# Side-chain replacements in a minibinder for a HEPN domain protein

The target is a HEPN domain-containing protein from the TACK group.

Target sequence: MLDYNEFDRWFKSAKLTLESAKHDVSGGFYNWACFKSQQAAEFAVKAYFYGIGQPKTGHTISSLLNLLNAPQDLIDKAKYLDKLYVPTRYPDVWEEETPAYYYTKKEAEEAIKYAEEIIKYVEELWRMLSQKEKEREER

Starting binder: MKKKSKEEEFEEFEELEEEFEEALKELAEKGEKKGVSPQKMNNYMFKLFFKYDEKLEEEFGDNDDYFMNFMLSILEYEAVFHSYVKEANQ

Modelled complex:
């Protein structure tokens, strides 16, 4: 019924990615911190869907949280994260950076905060679901 | 179109990861030789990651599992990358 191994694999990946984002902030690598925060939140929300055997496509965290009927304030924080990751093409790695790739420490810290809130939300949802499953098995 | 076995597909994914690792080493070596700042090298690594993310999508499509594995490998490569590029942090 529940796939505990898939949930743990994705959720652990989310936590590792967010810890890396925090390390990036301390090193001044705010672009990585913002990107990793978005990725960490995405991995966490997908962990829930993989855990219930209903994988979802897409990279829009706010849309995935809406499927879970998450509180609107959390969905708004996810919309902030959705805007921080913009995949682009780089034909020449050695080209000068553009202003669009400049991230501030404040943006990175806010991204990490929102990712933490989303991760905690998913962890609680999974805890509640897992507890209900254990009670069913014990009958 | 030829249908790949899971083993053949995974081997191609590993080859792409190896190609990324070699490109990262080359980037670090060239950056050190040119005296590029750690912040600028970090931004070059950021660009290199997305270049290979695009290759991943082209070769394997929208495969969440390979994408997650590739993202996790960047965490390992980040440590290796920093060992090649002199860290300015204290």
């Amino acid at each position: 019924m529940l796939d505990y191994n898939e949930f743990d694999r994705w959720f652990k990946s989310a936590k590792l990615t967010l810890e890396s984002a925090k390390h990036d902030v301390s090193g001044g690598f705010y672009n990585w911190a913002c990107f990793k925060s978005q990725q960490a939140a995405e991995f966490a929300v997908k962990a829930y869907f993989y855990g219930i055997g209903q994988p979802k496509t897409g990279h829009t965290i706010s849309s995935l949280l809406n499927l879970l009927n998450a509180p609107q304030d959390l969905i708004d924080k996810a919309k902030y994260l959705d805007k921080l990751y913009v995949p682009t093409r780089y034909p020449d790695v050695w080209e000068e950076e553009t202003p669009a790739y400049y991230y501030t420490k404040k943006e990175a810290e806010e991204a990490i905060k929102y990712a933490e809130e989303i991760i905690k939300y998913v962890e609680e949802l999974w805890r509640m679901l897992s507890q209900k499953e254990k009670e069913r098995e014990e009958r | 179109m030829k249908k790949k076995s899971k083993e053949e597909e995974f081997e191609e994914f590993e080859e792409l990861e190896e190609e990324f690792e070699e490109a990262l080493k080359e980037l670090a070596e060239k950056g050190e030789k040119k005296g590029v700042s750690p912040q600028k090298m970090n931004n070059y690594m950021f660009k290199l990651f997305f270049k290979y993310d695009e290759k991943l999508e082209e070769e394997f499509g929208d495969n969440d599992d390979y994408f997650m594995n590739f993202m996790l490998s960047i965490l390992e490569y980040e440590a290796v990358f920093h060992s090649y590029v002199k860290e300015a942090n204290q």

All structures and effects of sequence changes described here are computed, not measured.

## F to Y at position 49

The starting binder is our first reference for comparison. Its F49, in helix 2, rests against target W32 and F35. Does tyrosine here gain or lose predicted affinity?

Prediction: It gains affinity, and this candidate becomes the reference. Y49 keeps both aromatic partners, while binder M71 picks up target T17 and Q39. The hydroxyl shows no hydrogen bond to the target, so the benefit may come from subtly altered packing.

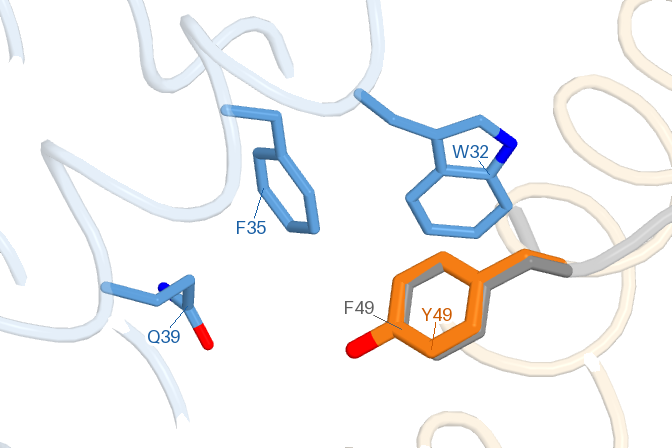
F to Y at position 49 near target W32, F35 and Q39, with the old side chain gray, the new one orange and target residues blue. Only one of the repeated predictions is pictured each time, with dashes for its possible hydrogen bonds; the text goes by what most predictions agree on, which may be fewer bonds.

## L to Y at position 27, F to M at 50, L to F at 75

Binder L27 touches target W94, F50 meets F35 and Y90, and L75 meets L16 and K36. How do these replacements affect predicted binding strength?

Prediction: It is about the same, so the reference stays. Y27 leaves W94, M50 trades Y90 for V86, and F75 lies against target L16, T17 and S20. Gains and losses may cancel.

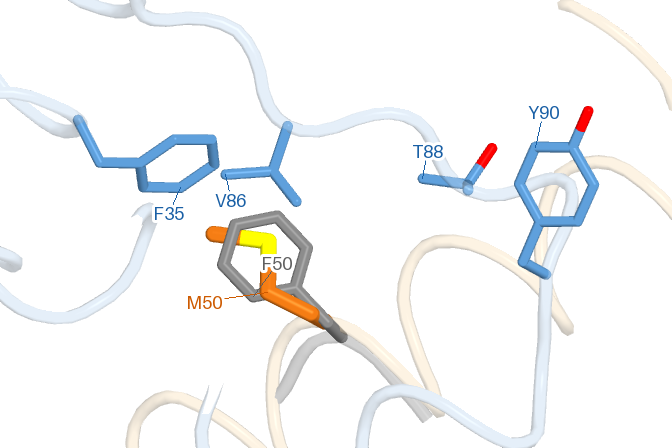
F to M at position 50, with target F35, V86, T88 and Y90.

## Y to A at position 44, D to R at 53, E to Q at 78

Binder Y44 contacts target V93 and W94 and hydrogen-bonds to E96, while D53 grazes Y85. In helix 3, E78 forms a salt bridge with target K36 but sits near the negative D24. Would this candidate compromise the modelled hold?

Prediction: Unlikely; the hold probably tightens, and all three replacements enter the reference. A44 retains V93 and W94, and R53 hydrogen-bonds to Y85. Q78 lies against target W32 and hydrogen-bonds to K36. Arginine's reach and the removal of repulsion from D24 could both help, though neither is tested alone.

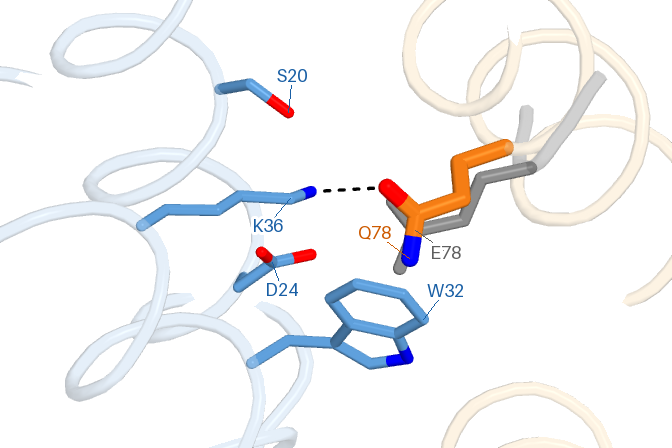
E to Q at position 78, with target S20, D24, W32 and K36.

## N to L at position 69

Binder N69, in helix 3, has no stable partner on the target. Does leucine raise or lower predicted affinity?

Prediction: Neither; the reference stands. L69 finds no partner either, and a hydrophobic side chain presumably offers little with nothing to cover.

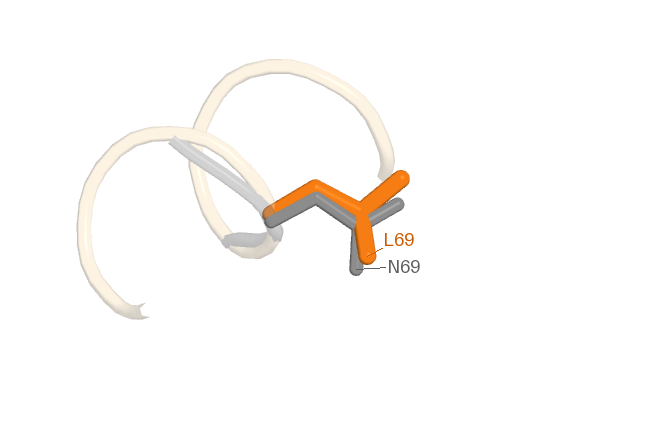
N to L at position 69, with no target residue near enough to draw.

## K to E at position 30, P to E at 38, K to V at 47

Binder K30 and P38 only brush target W94 and F29, respectively. K47 lies along target Y90 and V93, hydrogen-bonds to the E95 backbone and pairs with E97. What happens to predicted binding strength?

Prediction: It barely moves, and the reference is kept. E30 hydrogen-bonds to W94, E38 settles against F29, and V47 meets target P91, V93 and T98. These contacts might offset the lysine's lost polar bonds, or those bonds might matter little.

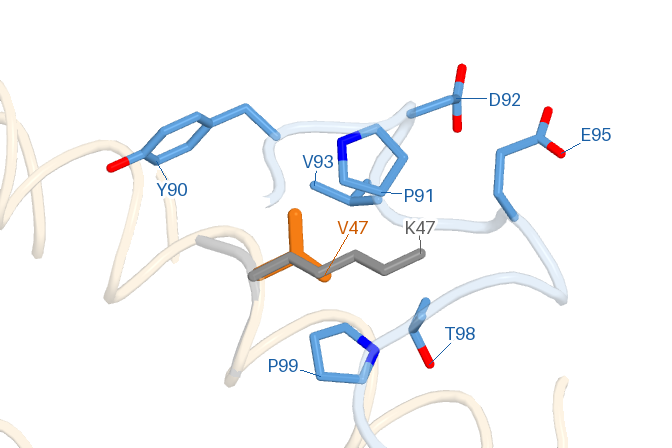
K to V at position 47, with target Y90, P91, V93, E95 and T98.

## K to V at position 47 alone

Now only binder K47 changes, with its links to target E95 and E97. Would valine by itself loosen the modelled hold?

Prediction: Unlikely; the hold stays about the same, and K47 remains. V47 still touches target Y90 and V93, suggesting that nonpolar contact suffices here.

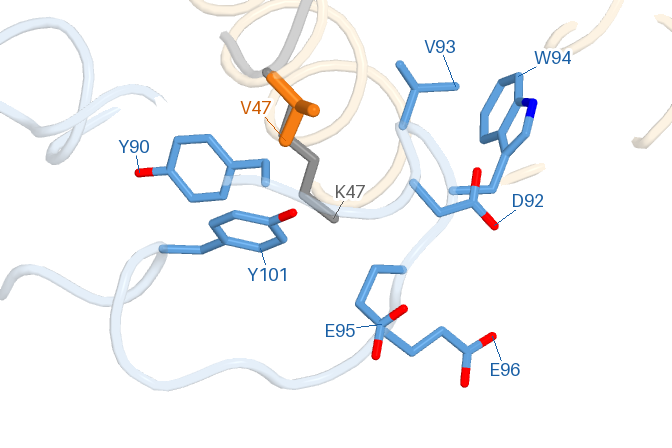
K to V at position 47, with target Y90, V93 and E95.

## K to V at position 34, D to L at 65, Q to W at 78

Binder K34 skims target W94, D65 forms a salt bridge with R9, and Q78 contacts W32 and K36. Does this candidate gain or lose predicted affinity?

Prediction: It loses affinity and is dropped. V34 has no stable partner, L65 cannot pair with R9, and W78 keeps W32 without the K36 hydrogen bond. Nonpolar side chains probably suit these charged neighbors poorly.

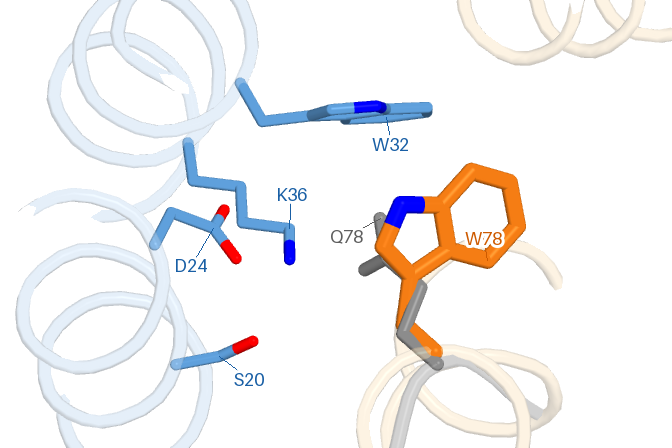
Q to W at position 78, with target S20, D24, W32 and K36.

## L to A at position 48, Y to S at 49, L to M at 75

Binder L48 touches target V93, Y49 covers W32 and F35, and L75 spans L16, T17, S20 and K36. What is the impact on predicted binding strength?

Prediction: It decreases, so the reference stays. A48 and S49 hardly reach the target, and M75 loses K36. Shrinking the two helix 2 side chains plausibly leaves hydrophobic surface uncovered, though the effects cannot be separated.

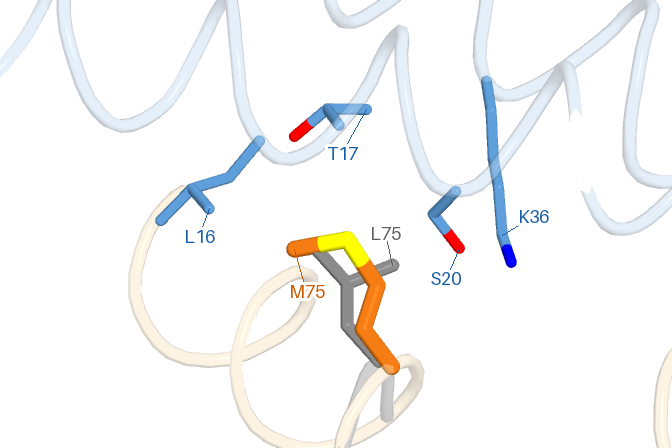
L to M at position 75, with target L16, T17, S20 and K36.

## K to E at position 30 alone

Binder K30, in helix 1, makes only glancing contact with target W94. Would reversing its charge compromise the modelled hold?

Prediction: Unlikely; the hold is much the same, and K30 stays. E30 leans on W94 and hydrogen-bonds to it, but a bond at the interface's edge may be worth little more than one to water.

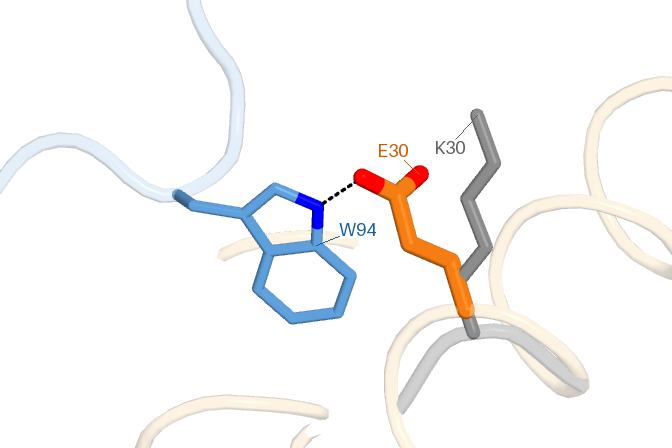
K to E at position 30, with target W94.

## L to S at position 27, Q to V at 39, M to P at 68

Binder L27 touches target W94, and Q39 touches F29. M68, in helix 3, nestles among target R9, W10, S13 and F43. Does predicted affinity rise or fall?

Prediction: It falls sharply, and the candidate is discarded. S27 and V39 largely lose their partners, and P68 retains only W10. Proline cannot donate a backbone hydrogen bond, so it may distort the helix as well as vacating methionine's space.

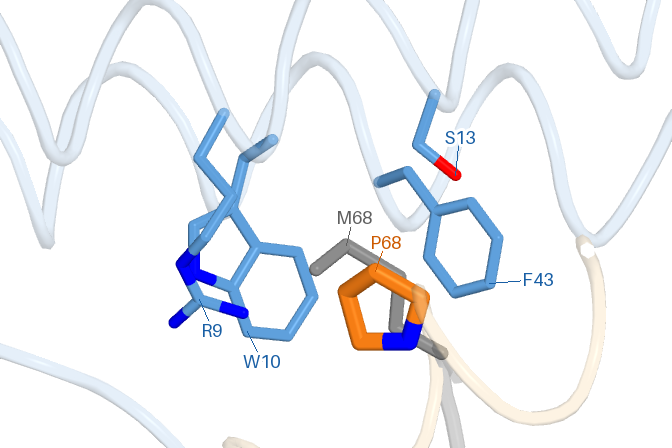
M to P at position 68, with target R9, W10, S13 and F43.

## D to E at position 64, M to W at 68, L to T at 72

Binder D64 touches target W10, pairs with K46 and hydrogen-bonds to Y50. M68 sits between target R9, W10, S13 and F43, and L72 touches S13. How does predicted binding strength respond?

Prediction: It decreases, and the reference stands. E64 keeps K46 but loses Y50, W68 trades R9 for L16, and T72 loses contact. Binder M71 also leaves target T17 and F43, hinting that the bulky tryptophan displaces nearby packing.

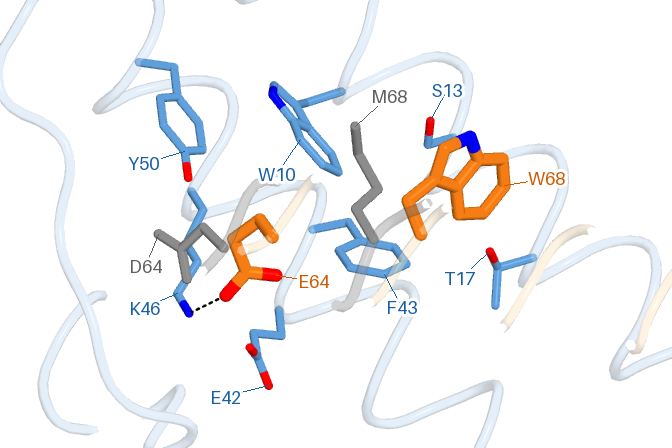
D to E at position 64 and M to W at 68, with target W10, S13, F43, K46 and Y50.

## K to M at position 40, R to V at 53, F to E at 81

Binder K40 touches target W94 and pairs with E96, R53 hydrogen-bonds to Y85, and F81 brushes F29. Would these replacements weaken the modelled hold?

Prediction: Yes, severely; the reference stays. The binder can no longer be placed reliably, so no new contacts can be read. Removing two positive charges and adding a negative one may disfavor binding near the target's acidic E95–E97 stretch, but the cause is uncertain.

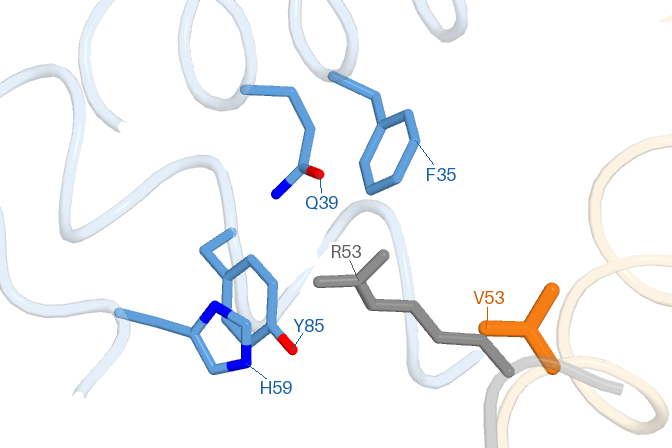
R to V at position 53, with target F35, Q39, H59 and Y85.

## N to Q at position 42, N to K at 43, M to G at 68

Binder N42 touches target F29 and hydrogen-bonds to N31 and W32, while N43 bonds to N31 and E97. M68 contacts target R9, W10, S13 and F43. Is predicted affinity gained or lost?

Prediction: Much is lost, and the candidate is set aside. Q42 keeps F29 and W32, but neither new residue bonds to N31, and K43 turns to target Y102. G68 scarcely reaches F43. Broken hydrogen bonds and an emptied pocket may both contribute.

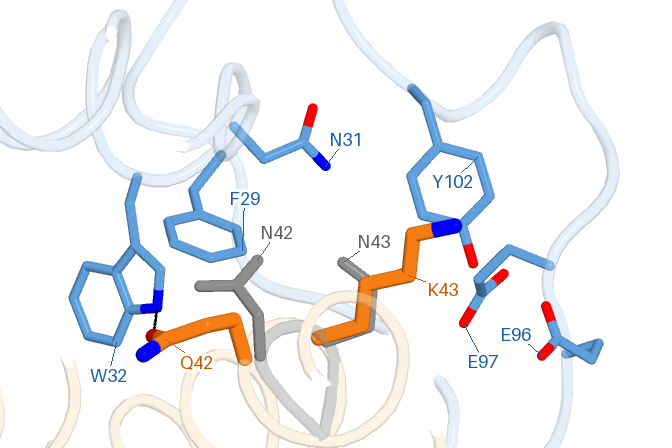
N to Q at position 42 and N to K at 43, with target F29, N31, W32, E97 and Y102.

## V to A at position 36, R to P at 53, H to F at 82

Binder V36, in a loop, touches target W94, R53 bonds to Y85, and H82 lies against F29. What do these replacements do to predicted binding strength?

Prediction: It decreases, so the reference is retained. F82 keeps F29, but A36 and P53 merely graze their partners. Proline removes the Y85 hydrogen bond and may bend helix 2, making it a plausible but unproven cause.

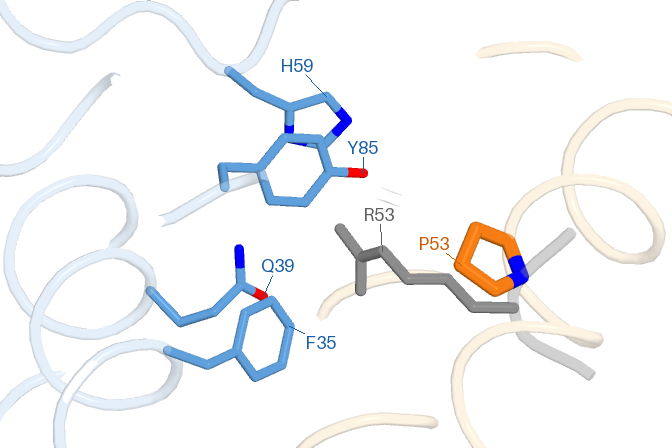
R to P at position 53, with target F35, Q39, H59 and Y85.

## A to Y at position 44

Binder A44 sits against target V93 and W94. Would restoring the original tyrosine compromise the modelled hold?

Prediction: Unlikely; the hold changes little, and A44 stays, although Y44 makes no stable target contact here. This suggests that the earlier gain came mainly from R53, Q78 or both.

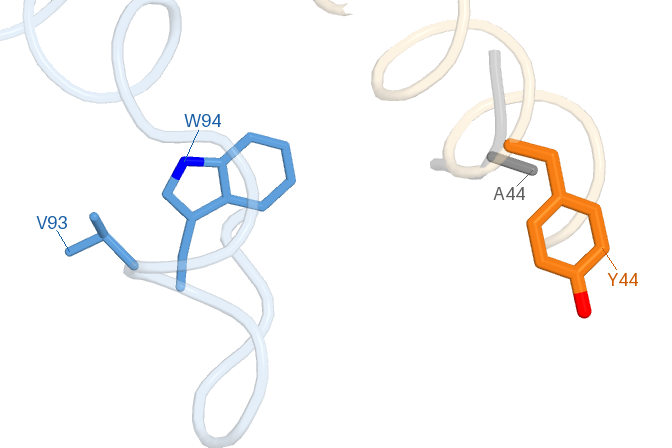
A to Y at position 44, with target V93 and W94.

## I to L at position 74

Binder I74, in helix 3, presses against target W32. Does its isomer leucine gain or lose predicted affinity?

Prediction: It loses affinity, and I74 is kept. L74 loses W32, and the bonds from binder N42 to target N31 and W32, and from N43 to N31, disappear. N43 bonds to W32 instead. Isoleucine's branching near the backbone may help keep this region aligned.

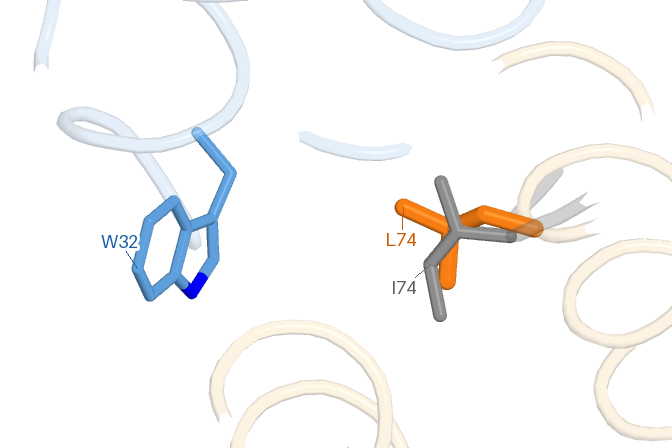
I to L at position 74, with target W32.

## E to K at position 54

Binder E54, in helix 2, lies against target R89 and forms a salt bridge with it. How does lysine affect predicted binding strength?

Prediction: It is essentially unaffected, so E54 stays. K54 still touches R89 despite the like charges, perhaps because water screens these flexible side chains.

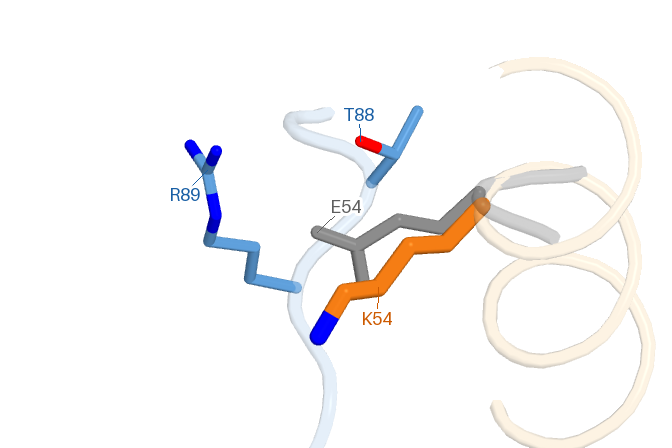
E to K at position 54, with target T88 and R89.

## L to P at position 48, D to G at 65, M to L at 68

Binder L48 touches target V93, D65 pairs with R9, and M68 contacts R9, W10, S13 and F43. Would this candidate loosen the modelled hold?

Prediction: Yes, greatly; the reference stands. P48 loses V93, and neighboring binder K47 loses V93 and E95. G65 and L68 both lose R9, though leucine keeps methionine's other partners. Proline and glycine may be destabilizing both contacting helices.

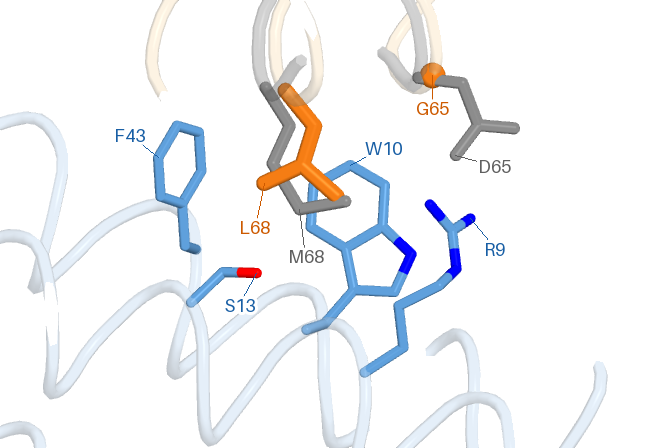
M to L at position 68 and D to G at 65, with target R9, W10, S13 and F43.

## E to G at position 54

Binder E54 pairs with target R89. Does removing its side chain raise or lower predicted affinity?

Prediction: Neither, and the reference stays. G54 has no stable target contact. Together with the lysine result, this suggests the salt bridge contributes little.

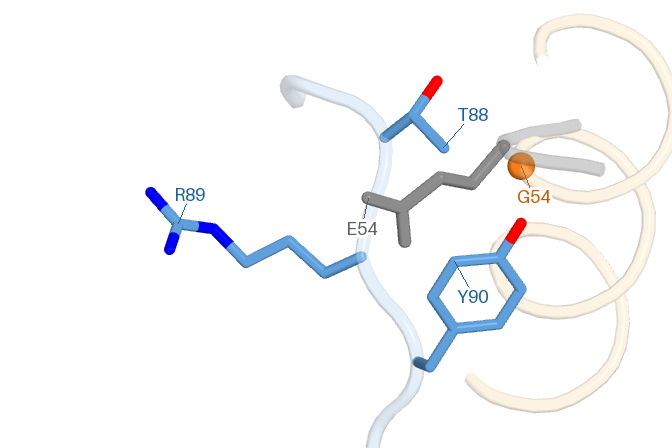
E to G at position 54, with target T88, R89 and Y90.

## What the predictions favor

The best design carries Y to A at position 44, F to Y at 49, D to R at 53 and E to Q at 78. It is predicted to bind far better than the starting binder, with a confidently modelled interface.

Final binder: MKKKSKEEEFEEFEELEEEFEEALKELAEKGEKKGVSPQKMNNAMFKLYFKYREKLEEEFGDNDDYFMNFMLSILEYQAVFHSYVKEANQ

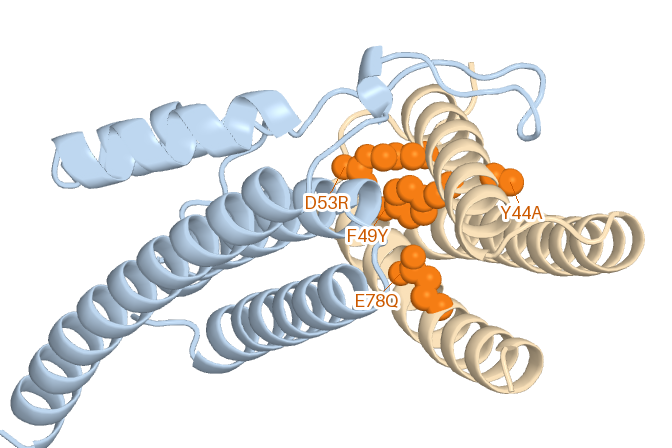
The final complex, with the target pale blue, the binder pale orange and side chains that differ from the start as orange spheres.

Helices 2 and 3 carry the interface. Around target W32 and F35, the predictions favor aromatic and precisely shaped hydrophobic side chains: binder Y49 and I74, each supported by a single replacement, alongside F46 and M71.

Evidence elsewhere comes from combined replacements. It favors a flexible hydrophobe, binder M68, by target W10 and F43, and L48 against V93. Among polar residues, it favors short amides at 42 and 43 for target N31, arginine at 53 for Y85, and neutral glutamine at 78 between D24 and K36. Aspartates at 64 and 65 complement target K46 and R9.

Binder positions 30, 44, 47, 54 and 69 tolerate the replacements tried, so a visible salt bridge or hydrogen bond need not improve predicted affinity. The predictions argue against proline in the contacting helices, drastic size changes at 68, shrinking 48 and 49 together, and even leucine at 74.